Side-chain replacements in a minibinder against a HeH/LEM domain-containing protein

The surface covered by the binder, on a HeH/LEM domain-containing protein from Cupriavidus, has two parts. One is a group of helices and loops with exposed hydrophobic and charged side chains. The other lies near the N-terminus, where a strand leads into a short helix. All structures and binding effects described here come from computation, and none is an experimental measurement.

The target sequence is: MSELIPVELAGEYLEVHPTTFAAHEALGWRKCEKREVEQPSPTRADLEEALSRLPDDYNDPDFVVNGMRRHFGDVFTDADKARVRELVKPADKKPSDGLTVDELKAALTEKGIQFQSTALKADLQALLDGTTQPTE

The starting binder, a helical protein of 87 residues, is: QLRRYFREFMRVIMELKDVPEISEEEKMKIFDFYLNSLRGELRDFLQARDYLAKLLEKYRDNPEIYRLLKKIKRIVERMIEEIKASQ

A model of the two together, with the target as the first chain:
């Protein structure tokens, strides 16, 4: 894996891939020492823009909350977490939601997924919801 | 036009998040680039493009991952073109 090349021009700093380096050099960028890049601190306005851009038809609220919390830090509040969960369609509703133990067993049997007769409801829910790669 | 590209970018991230061979750190870094890019600053898109080129090298032997990363990189490249055309 090629390392990125630190370059600078007129007080700006980038790390560029070797395949783009010649194009940057032609524009006047020069190799420099690697340095810690300071990003502008995210603002409340930046967060509002990010929230306004959330797709209404395909989202994962847990992934979005985690990523926004990491990016926005203290700007992202518990109220914003609640907003993300309200704005995101319940398309991440799990297959196991609202099913009884008997319905869970029937669904697993239909999919050919093995389960122990002593499995708890939570175990059956986890099996049904995690079925993208059943083991052997 | 950038609005449509941002939507496409996010949709590919939502596919990428479910691929277990990509580390959580890499998934979150790509999302971080998405969030930074919403400011519309050219440098943020250039940084995203070159990070994605590095990841494409890393995952060149994994066709599923390579396809998703290539799709994101193409979207970022179109966004770069849009920003340059507006300057």
């Amino acid at each position: 894996m090629s390392e990125l090349i630190p370059v600078e021009l007129a007080g700006e700093y980038l790390e560029v891939h070797p395949t783009t380096f010649a194009a940057h050099e032609a524009l006047g960028w020069r190799k420099c020492e690697k340095r810690e890049v300071e990003q502008p601190s995210p603002t409340r306005a930046d967060l509002e823009e990010a929230l306004s851009r959330l797709p209404d038809d395909y989202n994962d609220p847990d992934f979005v909350v985690n990523g926004m919390r990491r990016h926005f830090g203290d700007v992202f509040t518990d109220a914003d977490k609640a907003r993300v969960r309200e704005l995101v369609k319940p398309a991440d509703k799990k297959p196991s939601d609202g099913l009884t133990v008997d319905e869970l067993k029937a669904a697993l049997t239909e999919k050919g997924i093995q389960f122990q007769s002593t499995a708890l409801k939570a175990d059956l829910q986890a099996l049904l919801d995690g079925t993208t790669q059943p083991t052997e | 036009q950038l609005r449509r590209y941002f939507r496409e970018f996010m949709r590919v991230i939502m596919e990428l998040k479910d691929v277990p061979e990509i580390s959580e750190e890499e998934k979150m870094k790509i999302f971080d680039f998405y969030l930074n890019s919403l400011r519309g600053e050219l440098r943020d898109f250039l940084q995203a493009r070159d990070y994605l080129a590095k990841l494409l090298e890393k995952y060149r032997d994994n066709p599923e991952i390579y396809r998703l990363l290539k799709k994101i990189k193409r979207i970022v490249e179109r966004m770069i073109e849009e920003i340059k055309a507006s300057q």

Each mutant is built on and compared with the reference, the best design up to that point. Replacements always refer to the binder.

With F6→Y + R11→P, predicted affinity decreases. The new tyrosine lies against target R53 as the phenylalanine does, but the salt bridge from binder R11 to target D57 disappears. Proline also lacks the amide hydrogen that a helix needs, so it may disturb the first helix, although the two replacements cannot be judged separately.

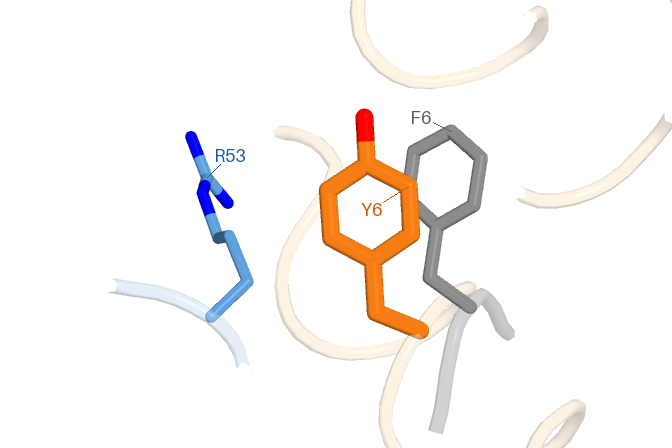
F6→Y beside target R53, with the old side chain in gray, the new one in orange and target residues in blue. These views use one predicted model apiece and draw its polar contacts as dashes; the discussion ignores those that don't recur across predictions.

K17→Q leaves predicted binding essentially unchanged, and the reference stays. The lysine forms a salt bridge with target D60 and rests against F63. Glutamine keeps touching both and hydrogen-bonds to target Y58 and D60, which suggests that neutral polar contacts can stand in for the charge pair.

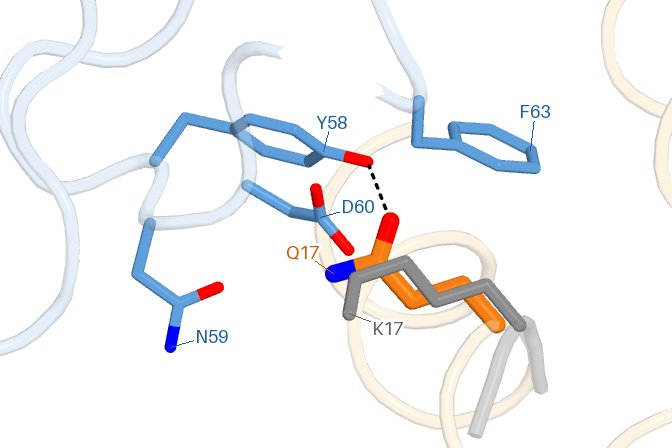
K17→Q with target Y58, N59, D60 and F63.

The mutant E15→H + Q47→R ranks about level with the reference and is not kept. Binder position 15 has no lasting contact in either form. In the third helix, Q47 touches target L14 and hydrogen-bonds to the backbone of target E15, whereas arginine reaches V37 and the backbone of Y13. One bond to the strand seems to substitute for another.

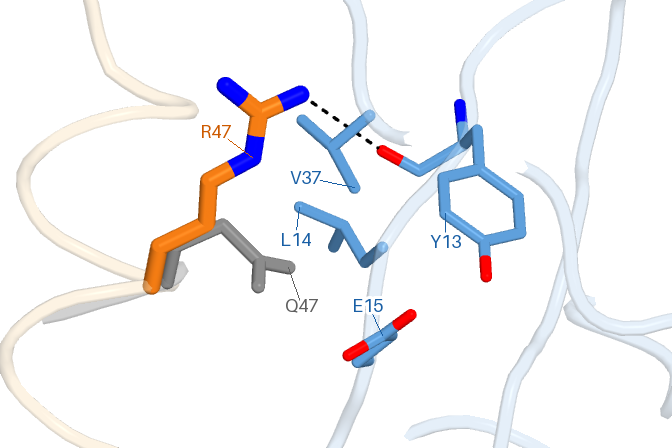
Q47→R with target Y13, L14, E15 and V37.

Predicted affinity falls with K17→M + E57→L. Methionine stays against target F63 but cannot pair with D60, and leucine gives up the glutamate's contact with target M1 and hydrogen bonds to S2. Polar interactions vanish at both sites, and either loss could be responsible.

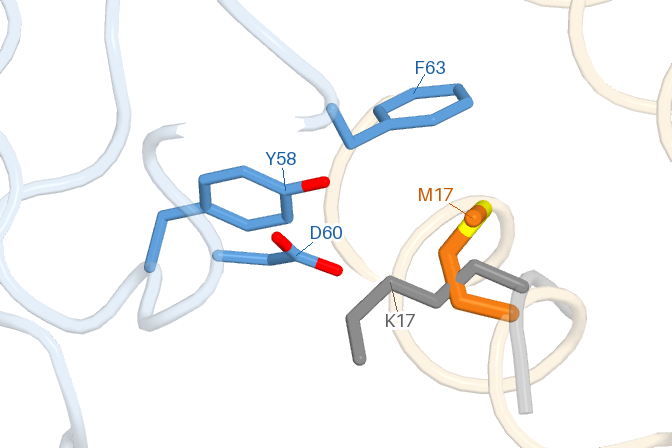
K17→M with target Y58, D60 and F63, the old binder superposed on the new pose.

D18→N + K54→R makes no appreciable difference to predicted binding and is set aside. Asparagine removes a negative charge near target D60, while position 54 moves from target M1 and L4 to H17. Any relief from repulsion may be offset elsewhere, since binder D50 and A53 cease to lean on H17 and binder R43 loses its salt bridge to target E12.

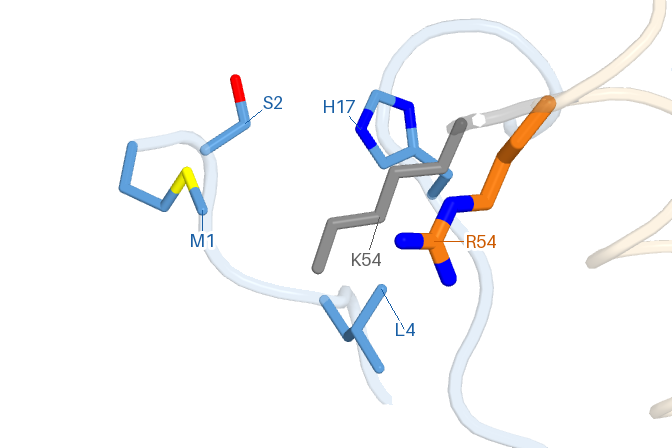
K54→R with target M1, S2, L4 and H17.

For E24→Y + E81→K, predicted affinity increases, and this mutant becomes the reference. Neither glutamate has a lasting contact. The tyrosine, in the second helix, just brushes target N66, and the lysine, in the fourth, remains off the interface. Elsewhere, binder L46 meets target W29 and binder D50 gains a hydrogen bond to H17. These shifts, or the more positive charge facing an acidic target, may help, but neither replacement can be credited alone.

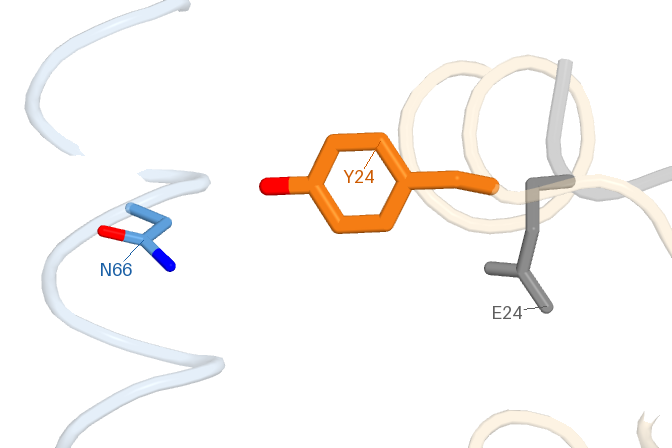
E24→Y beside target N66.

The mutant K17→R + F31→P is predicted to bind much more weakly. Arginine preserves the salt bridge to target D60 and the contact with F63. Binder F31, however, spreads across target F63, V64, G67 and M68, of which proline retains only F63. The likelier cause is therefore the loss of this aromatic ring from a hydrophobic patch, compounded by a proline within the second helix.

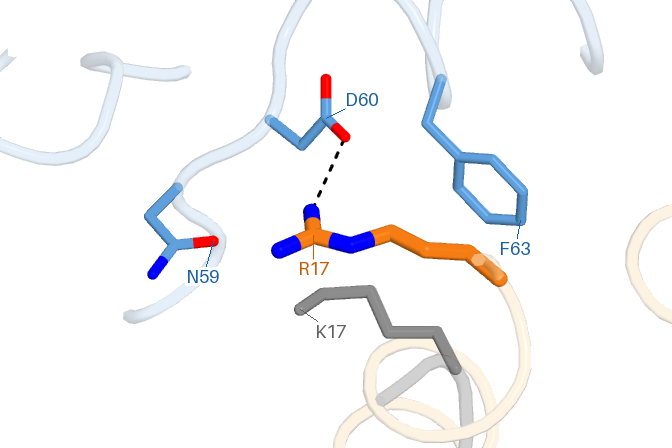
K17→R with target N59, D60 and F63.

L68→F ranks worse. Neither side chain at this fourth-helix position holds a contact with the target, yet binder I13 leaves target F63 and binder K17 loses its salt bridge to D60. The larger ring may shift the binder's own helices, though the contacts do not establish this.

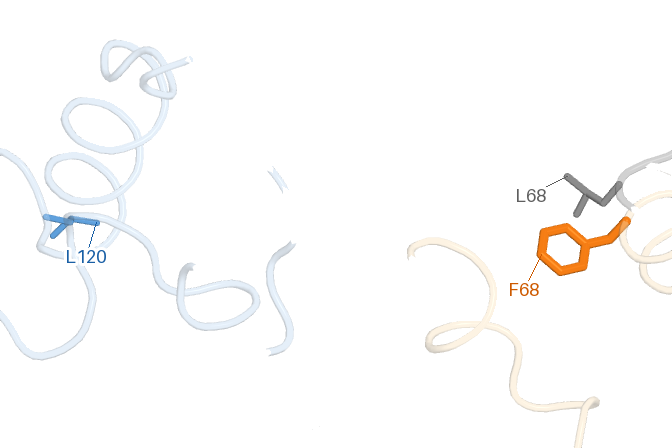
L68→F with target L120.

Predicted binding is improved by A53→L, which joins the two earlier replacements in the reference. Alanine scarcely reaches target T20, whereas leucine sits against it. Binder D50 no longer rests on that threonine but keeps its hydrogen bond to it. The longer nonpolar side chain probably fills space beside the target's short helix.

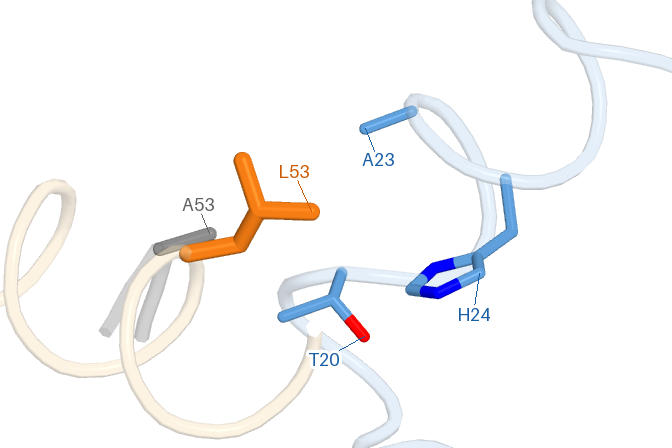
A53→L with target T20, A23 and H24.

With L35→E + L46→Y, predicted binding is reduced. Binder L35 nestles among target M68, H71 and F72; glutamate loses M68 and brings a charge to largely nonpolar surroundings. Tyrosine at position 46 keeps target L14 but trades E12 and W29 for H24. Both leucines may fit better than their successors, but their shares cannot be separated.

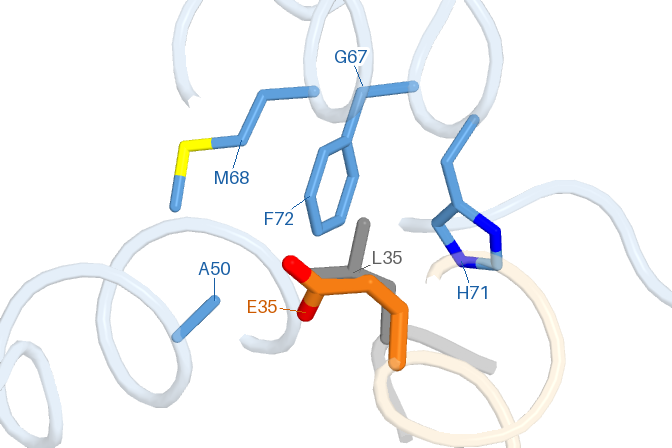
L35→E with target A50, G67, M68, H71 and F72.

Predicted affinity decreases for R49→L. The arginine only grazes target L27 and W29, and leucine makes no lasting contact. So small a difference hardly explains the result, although the long side chain or its positive charge may matter.

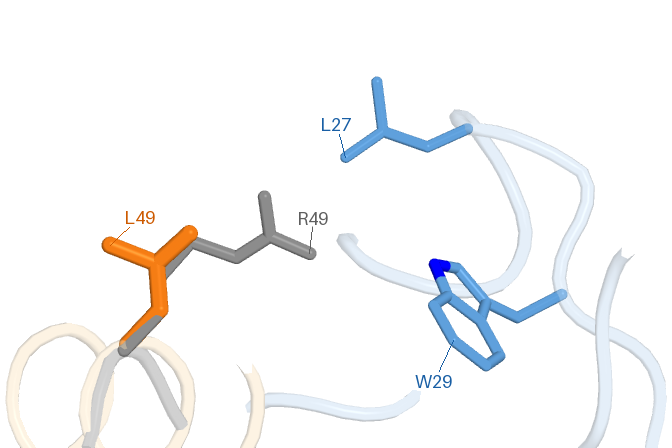
R49→L with target L27 and W29.

E25→D also ranks worse, even though both acids form a salt bridge with target R70. Farther away, binder L46 loses target L14 and W29, and binder L42 loses E12. Holding the bridge with a shorter side chain may tilt the binder, and aspartate is also less suited to a helix.

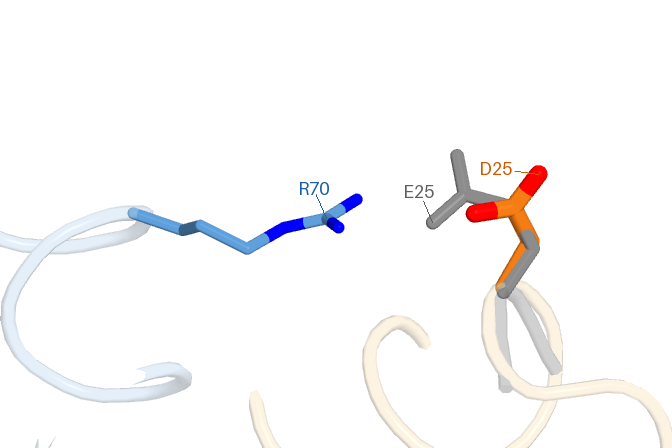
E25→D beside target R70, the old binder superposed on the new pose.

The combination F6→Y + R43→Q is predicted to bind more weakly. Tyrosine again keeps the contact with target R53. Binder R43 lightly touches target E12, Y13, L14, V37 and Q39, while glutamine skims only E12 and L14, and binder Q47 loses L14. Both mutants containing F6→Y fare worse, but it is never tested alone, so its role remains uncertain.

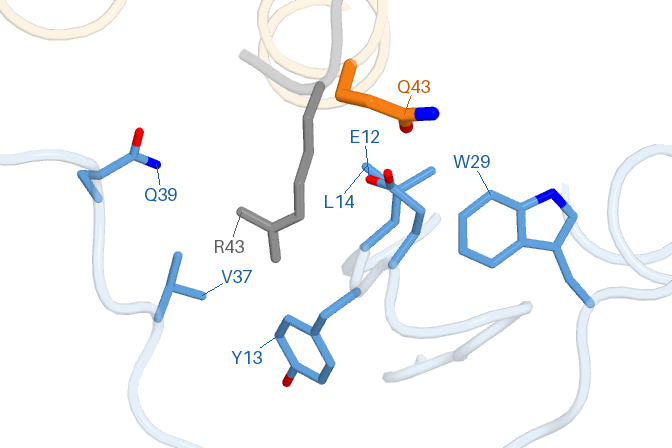
R43→Q with target E12, Y13, L14, W29, V37 and Q39.

Predicted affinity falls sharply with D50→M. The aspartate lies against target V16 and H24 and hydrogen-bonds to T20 and to both the backbone and side chain of H17. Methionine makes none of these bonds and has only glancing contact with target L14 and H24, while binder L42, L46 and Q47 also lose contacts. The compact carboxylate appears to anchor the third helix.

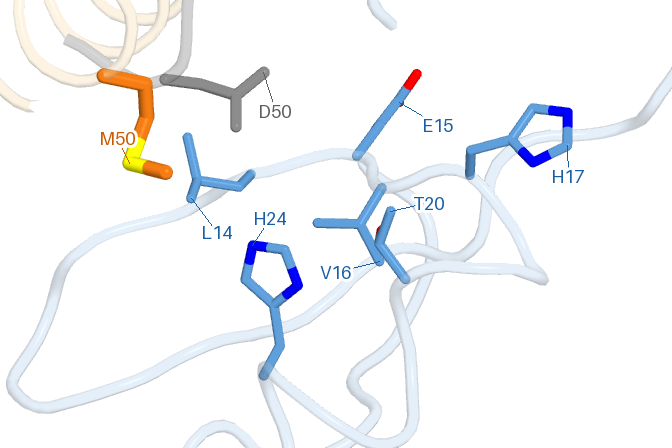
D50→M with target L14, E15, V16, H17, T20 and H24.

Predicted binding is unchanged by V12→A + K54→Y, and the pair is not adopted. Binder position 12 stays off the interface, and tyrosine rests against target H17, as lysine does in the current reference.

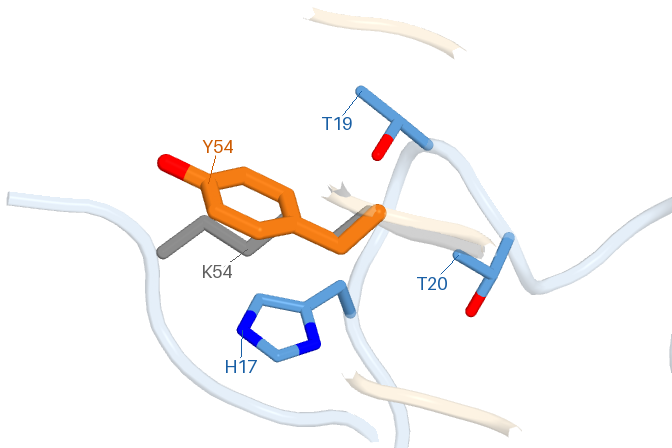
K54→Y, from the double mutant, with target H17, T19 and T20.

K54→Y alone likewise ranks about the same and is not retained. The contact with target H17 persists, so this site seems to accept a ring or a charged chain equally well. The result also implies that V12→A has little effect.

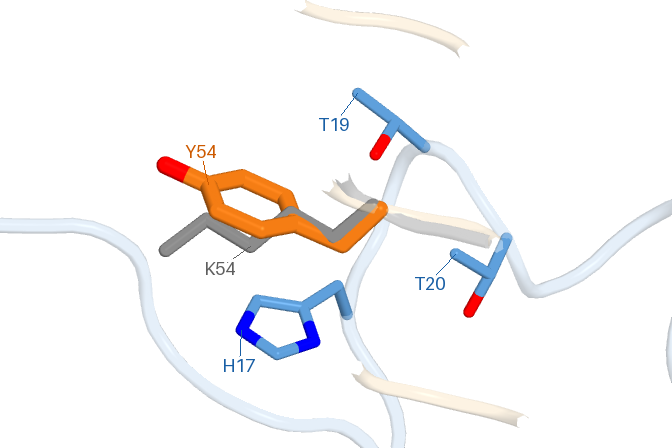
K54→Y alone with target H17, T19 and T20.

For L35→N + N36→M, predicted affinity decreases. Asparagine at position 35 keeps target H71 and F72 but loses M68, while methionine adds target Q39 to the H71 contact of position 36. Binder F31 also leaves M68, and the hydrogen bonds from binder D32 to target H71 and from binder R39 to the P40 backbone break. Both polar substitutes for L35 thus lose M68 in mutants that rank worse, which suggests a need for a hydrophobic residue, though each comes with a second replacement.

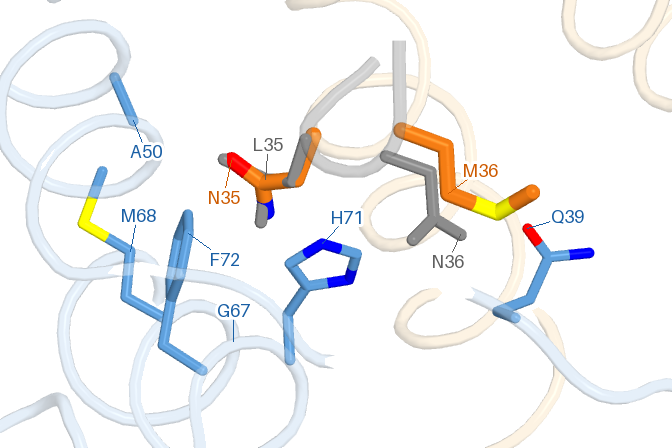
L35→N + N36→M with target Q39, A50, G67, M68, H71 and F72.

The best design overall carries E24→Y + A53→L + E81→K and ranks far better than the starting binder. Its interface is predicted with confidence and includes a hydrogen bond from binder Y24 to target N66.

Its sequence is: QLRRYFREFMRVIMELKDVPEISYEEKMKIFDFYLNSLRGELRDFLQARDYLLKLLEKYRDNPEIYRLLKKIKRIVERMIKEIKASQ

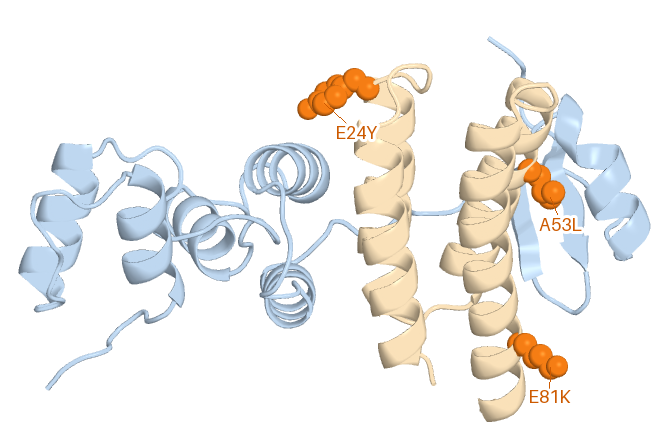
The final complex, with the target in pale blue, the binder in pale orange and the side chains that differ from the start as orange spheres.

On the target's helical face, the predictions favor hydrophobic cover from F63 to F72, supplied by binder M28, the ring of F31 and L35. Around this patch they favor polar partners: lysine or glutamine at binder position 17 for target D60, and glutamate rather than aspartate at position 25 for target R70. Binder Y24 and K81 are supported only as a pair.

Near the target's N-terminus, the clearest predicted preference is for aspartate at binder position 50, bonded to target H17 and T20. Beside it, leucine is favored over alanine at position 53 and arginine over leucine at 49, while binder L46 covers target L14 and W29 and position 54 is tolerant. The predictions argue against a nonpolar replacement for D50 and a bulkier residue at binder position 68. On the evidence of paired replacements, they also discourage proline within the binding helices and polar side chains at binder position 35.